Designing a minibinder against coenzyme PQQ synthesis D

A phenylalanine lies among polar and charged neighbours on a strand of coenzyme PQQ synthesis D from Caldicellulosiruptor, the target here. The site comprises strands and a short threonine-lysine-threonine loop. All structures are models, and computation alone decides whether a mutation helps, harms or preserves binding.

Target sequence, possibly a single domain: MFKKNEFINVRQETEEEYIFFNTKTGETFLLNDIGYIIFECALKSMSMSDLVKNVCQKTNDDIEVANKTIENFIKILLEKNILIQGDTKE

Starting binder, three helices in 77 residues: MERERRERRARRLIRTFQEIVEDFAEELRELPPEEREERKEVFLDNFEELFSGYRGDPEYEELFEEAREAFREVLNQ

A model of the two together, with the target as the first chain:
Amino acid sequence: MFKKNEFINVRQETEEEYIFFNTKTGETFLLNDIGYIIFECALKSMSMSDLVKNVCQKTNDDIEVANKTIENFIKILLEKNILIQGDTKE
Amino acid sequence: MERERRERRARRLIRTFQEIVEDFAEELRELPPEEREERKEVFLDNFEELFSGYRGDPEYEELFEEAREAFREVLNQ
């Protein structure tokens, strides 16, 4: 469904901090552990519904409470060019 | 323990920026001058934002200034 932008390099700096930097633009983004979980699930999931379920399984959040927040975070990752939409239009 | 964690975080973040600034400087040289300045500001603003939690501590402010000066030199090549 989603792919990582090839110019984004990811490093875990601490237990709860991940640095995403764009080697082409110089932009840097700090994600916490939950943001990283959302990023990883986005790369593995077949649909938005699966993505939300997978994230909530790892975070122990209620799907109905977290659904919109997760979707909005994915939109942010797309806007920042961290994620690229895969070939999944059906 | 919190102080040690904060110090390790600060030094790792500076190292990370040191590693990317050289590649970034190469990319900037391919851009028009006005766009170059805009992206330099993005880079330095991002760096300052990540270190905003360290302001007020003289030891970290010295470390921060040293790093910022070094990055500016690389970006202006």

The starting binder has no reliably modelled position on the target. Mutations always refer to the binder, and each variant is built on the running best and compared with it.

Variant 1. R12→E, I20→T and E27→Q together give a predicted loss in affinity. All lie on helix 1, where they reverse one charge, make a hydrophobic side chain polar and neutralize an acid. Neither design docks convincingly, so contacts cannot apportion the blame.

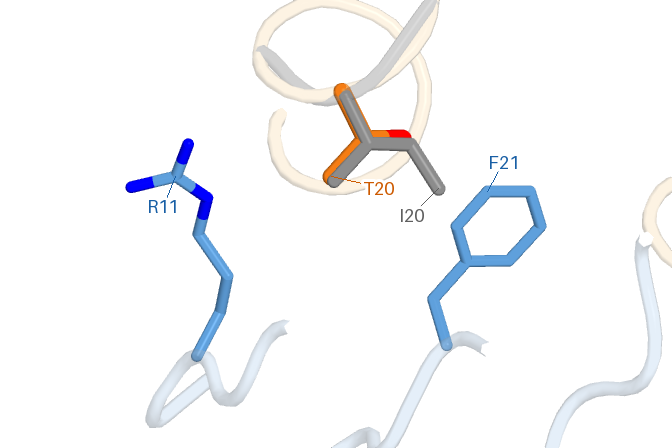
I20→T near target R11 and F21, with the old binder laid onto the new pose, the old side chain gray, the new one orange and target residues blue. The close-ups each come from a single predicted structure, whose polar contacts are dashed; the text follows the consensus of the predictions, so the two can differ.

Variant 2. With I20→K alone, the result is a looser predicted binder than the running best. A branched hydrocarbon on helix 1 gives way to a long, positively charged side chain. The pose remains uncertain and offers no explanation.

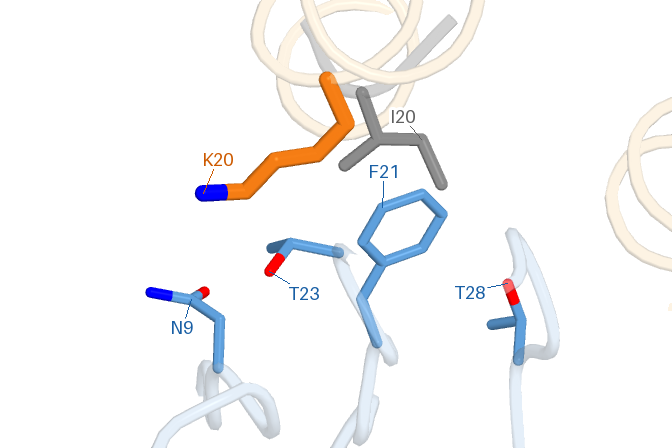
I20→K with target N9, F21, T23 and T28.

Variant 3. Predicted binding by the R9→W, E19→K variant trails that of the running best. Helix 1 trades one positive charge for a large aromatic ring and turns an acid into a base. Again there are no trustworthy contacts to compare.

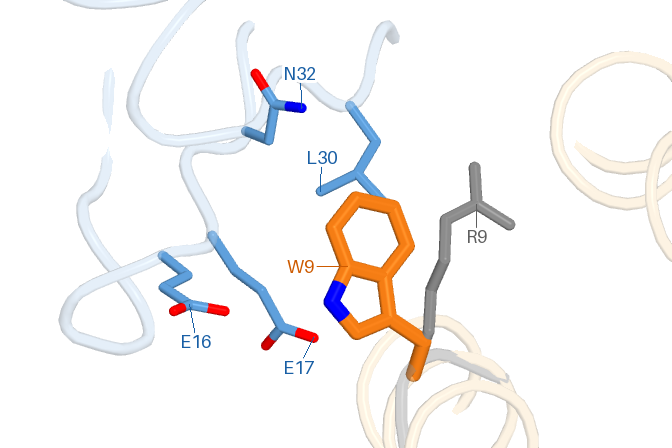
R9→W with target E16, E17, L30 and N32, the old binder laid onto the new pose.

Variant 4. If T16→Y is introduced, the computed verdict is impairment. The bulky phenol on helix 1 settles the binder no better than the small threonine does, leaving the cause unclear. The starting design is still the running best.

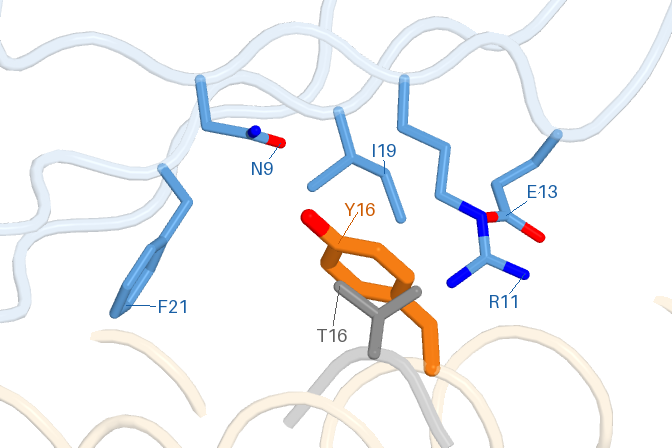
T16→Y with target N9, R11, E13, I19 and F21.

Variant 5. E27→Q with N46→S brings a predicted gain in affinity, and both are carried forward. The binder now has a credible pose. On helix 2, S46 rests against target E27 and T28 and hydrogen-bonds to the T28 backbone, while Q27 on helix 1 only grazes target T23. A short hydroxyl side chain may let the helix approach the strand closely, though the pairing prevents crediting serine alone.

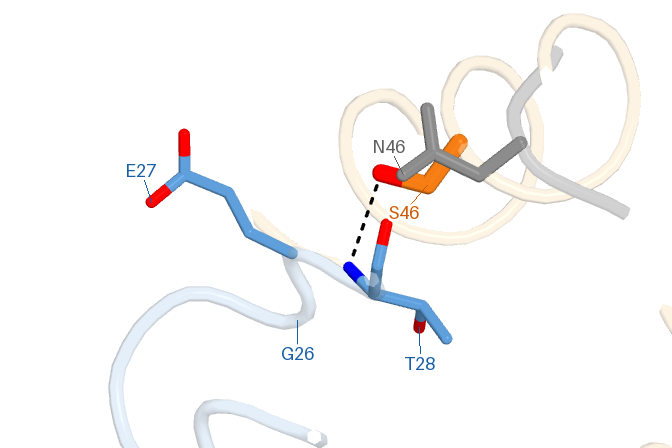
N46→S with target G26, E27 and T28.

Variant 6. The mutation under evaluation is L50→I, and it yields a tighter predicted binder that becomes the running best. Leucine at this helix 2 position only brushes target T28 and L30, whereas isoleucine sits firmly against both and against F29. The two side chains are isomers, so branching nearer the backbone probably fits this largely hydrophobic stretch better.

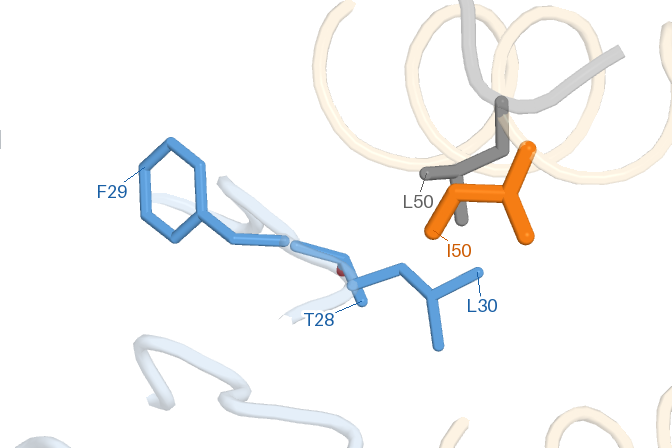
L50→I with target T28, F29 and L30.

Variant 7. Modelled binding by the Q27→V variant surpasses that of the running best, and valine stays. Both side chains make only glancing contact from helix 1 to target T23, so the contacts do not explain the gain. A nonpolar group may be more comfortable beside the threonine methyl.

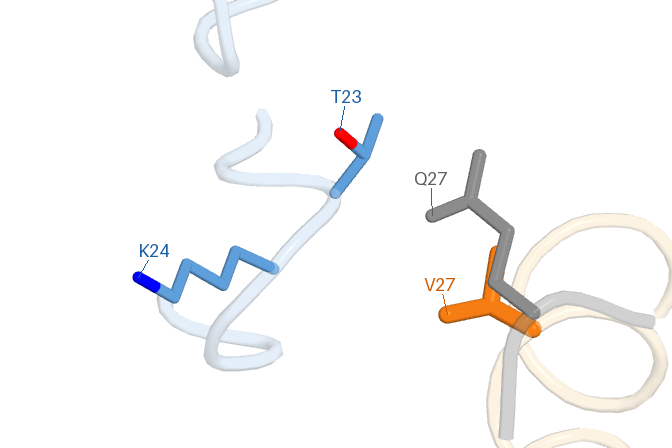
Q27→V with target T23 and K24.

Variant 8. If V42→T and L75→I are introduced, the prediction is severe impairment. On helix 2, V42 lies against target G26 and E27, but threonine keeps only E27, and binder I50 loses target F29. Replacing a methyl with a hydroxyl may disturb close packing. Position 75 on helix 3 has no lasting target contact in either form, but it could affect the fold and may share the blame.

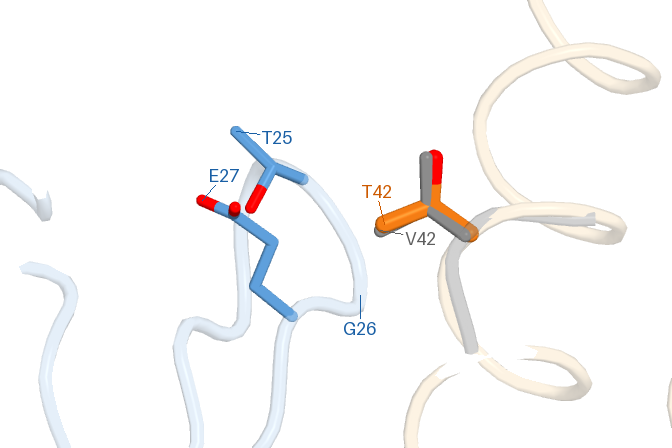
V42→T with target T25, G26 and E27.

Variant 9. F24→M with E73→A shows a large predicted loss in affinity. On helix 1, F24 covers target F21, T25 and G26, and methionine gives up T25. Binder F43 also loses target F21 and G26, although binder R39 gains target K24. Position 73 on helix 3 engages the target in neither form. The missing ring is the likelier cause, since it may also brace F43, but the mutation is not isolated.

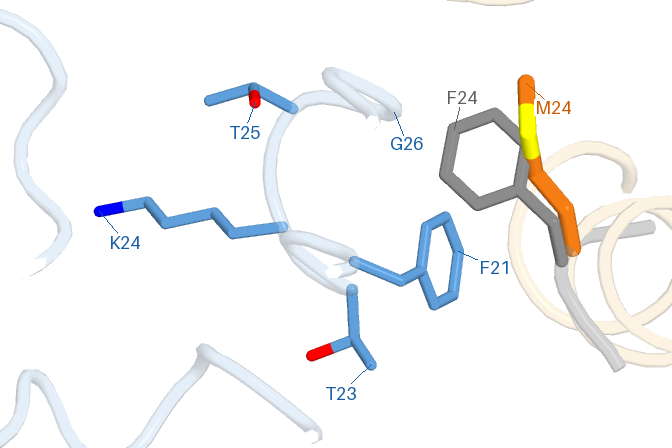
F24→M with target F21 and T23 through G26.

Variant 10. I20→L makes a tighter predicted binder than the running best and is kept. Both isomers reach target F21 from helix 1, and binder V42 actually loses target G26, so the contacts do not account for the improvement. Leucine may meet the ring at a better angle, and it generally suits helices better than isoleucine.

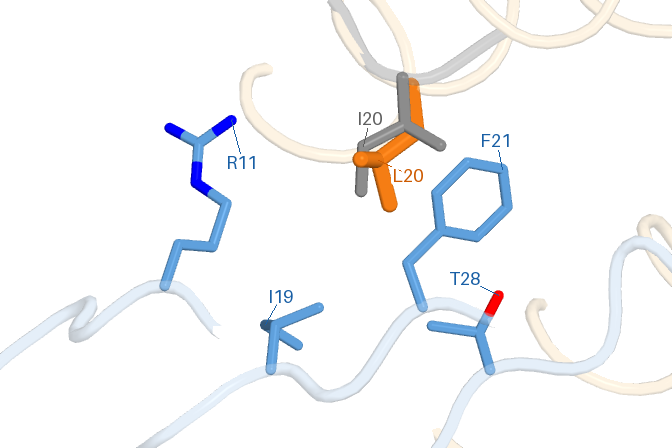
I20→L with target R11, I19, F21 and T28.

Variant 11. Predicted binding by the R12→L variant falls short of the running best. Arginine on helix 1 lies along target T14, while leucine merely skims target E13 and T14. This part of the target is rich in glutamates, so both the reach and the positive charge of arginine are plausibly missed.

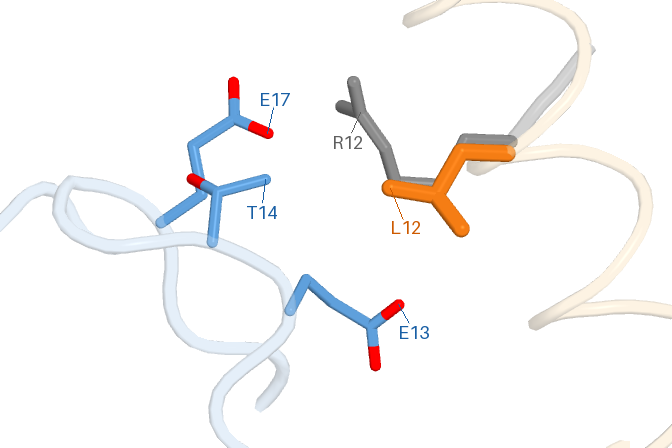
R12→L with target E13, T14 and E17.

Variant 12. When F24→M is paired with L75→I, the computed verdict is severe impairment. The contacts of F24 with target F21, T25 and G26 give way to a model with no dependable pose at all. Each mutation has now appeared in two much poorer variants, never alone, so their effects cannot be separated.

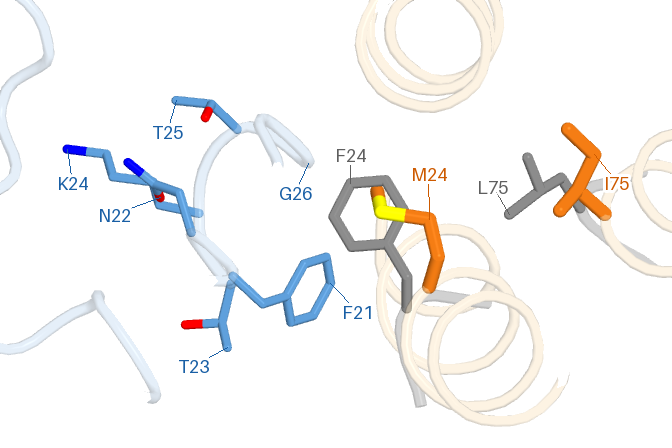
The F24→M, L75→I variant with target F21 through G26.

Variant 13. A70→R gives essentially no change in predicted affinity and is not kept. Neither side chain at this helix 3 position makes sustained contact with the target, which probably explains why the added bulk and charge are tolerated. Binder F24 picks up target T23 without evident benefit.

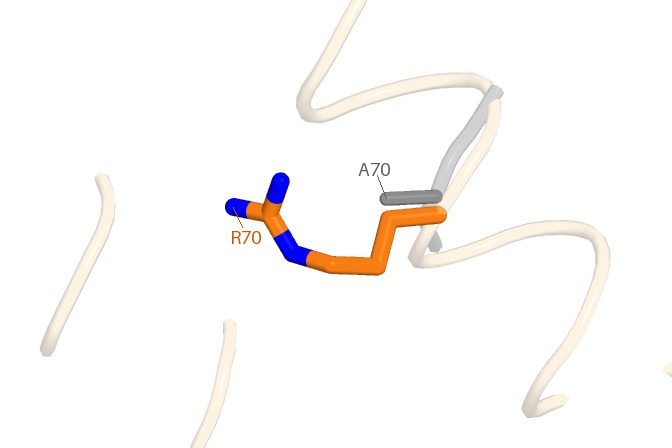
A70→R, with no target residue close enough to be drawn.

Variant 14. With L20→K, the result is a far looser predicted binder. Lysine still lies against target F21 and adds a hydrogen bond to target N9, and binder V42 regains target G26. However, binder R12 loses target T14, and binder I50 loses target F29 and L30. Accommodating a charge beside the ring seems to shift the binder, costing more than the hydrogen bond returns. The direction agrees with variant 2.

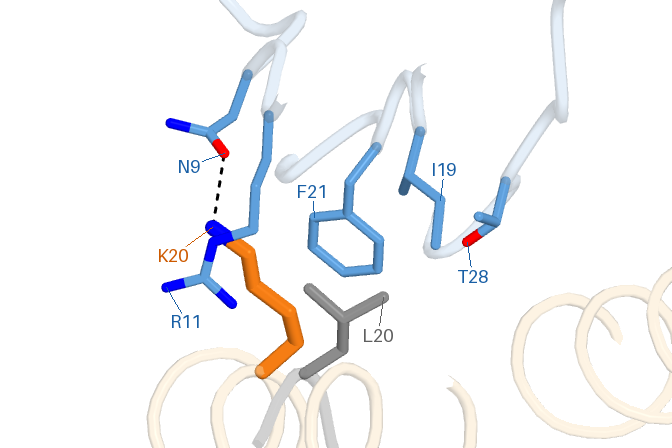
L20→K with target N9, R11, I19, F21 and T28.

Variant 15. Modelled binding by the F24→T variant falls far behind the running best. Threonine loses target T25 and hardly reaches target F21 and G26. Binder D23 comes against target F21, but binder I50 loses target F29. This single mutation shows that position 24 matters in itself and, with the methionine variants, suggests that it needs a broad aromatic face.

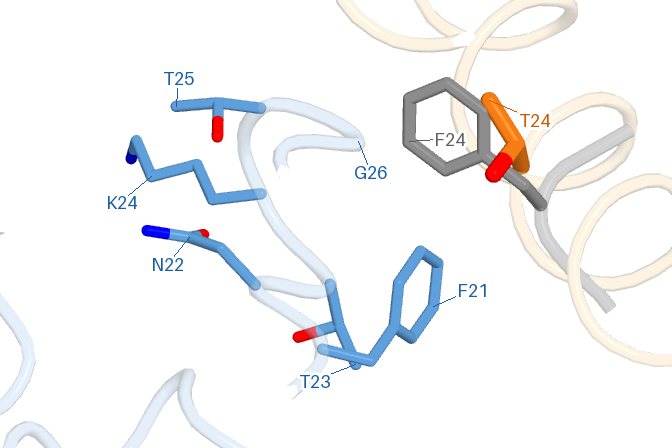
F24→T with target F21 through G26.

Variant 16. If D23→E, V27→L and G53→P are introduced, the predicted verdict is improvement, and all are kept. On helix 1, E23 lightly touches target N9, F21 and T23, where aspartate has no steady contact. L27 turns valine's glancing contact with target T23 into firm packing. Position 53 on helix 2 stays clear of the target, though proline may stiffen the backbone. Longer reach plausibly helps, but no mutation can be credited individually.

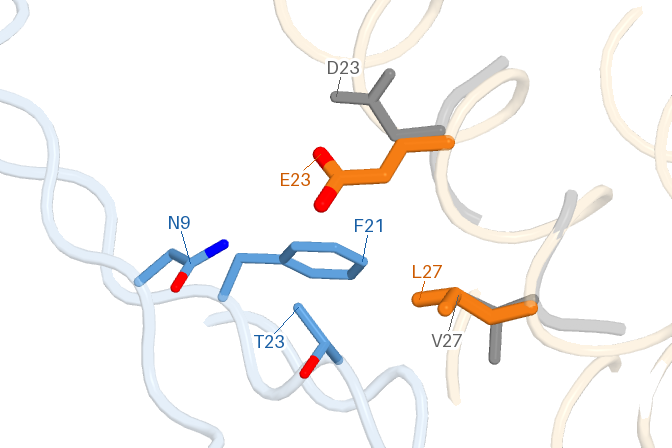
The D23→E, V27→L variant with target N9, F21 and T23.

Variant 16 is the best design overall, with a confidently modelled interface and far better predicted binding than the start. It carries I20→L, D23→E, E27→L, N46→S, L50→I and G53→P.

Final binder: MERERRERRARRLIRTFQELVEEFAELLRELPPEEREERKEVFLDSFEEIFSPYRGDPEYEELFEEAREAFREVLNQ

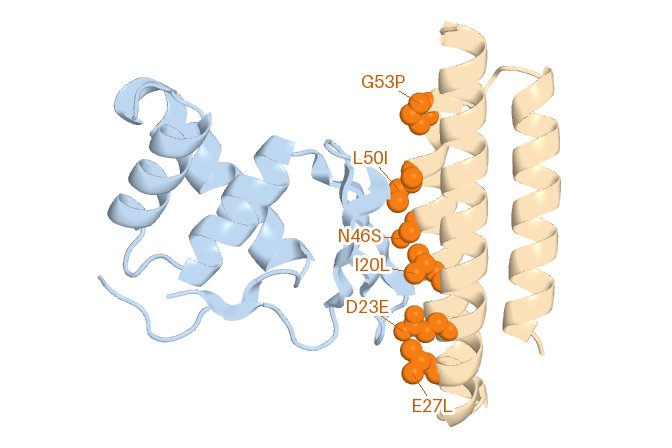
The final complex, with the target pale blue, the binder pale orange and side chains that differ from the start as orange spheres.

The predictions favor a hydrophobic centre around target F21, formed by binder L20, F24 and F43, with both binder rings also covering target G26. Position 24 is best left as phenylalanine, and position 20 prefers leucine to isoleucine. At the target's loop, a nonpolar side chain at binder position 27 suits T23, while binder R39 lies against T25 and hydrogen-bonds to the K24 backbone.

Along the following strand, the favored design sets binder V42 against target E27, F17 against target T28, and a small S46 within hydrogen-bonding reach of the T28 backbone. Isoleucine at position 50 spans target T28, F29 and L30, and its contact with F29 disappears in several of the poorest variants.

The polar end of the site appears to want complementary charges. Binder R9 and R12 form salt bridges with target E17, binder E19 pairs with target R11, and binder T16 hydrogen-bonds to target E13. Every variant altering these residues is predicted to bind worse, though only positions 12 and 16 are changed singly.

The predictions argue against lysine at position 20, threonine at 24, leucine at 12 and tyrosine at 16. F24→M, V42→T and L75→I also warrant caution, although each is seen only in combination.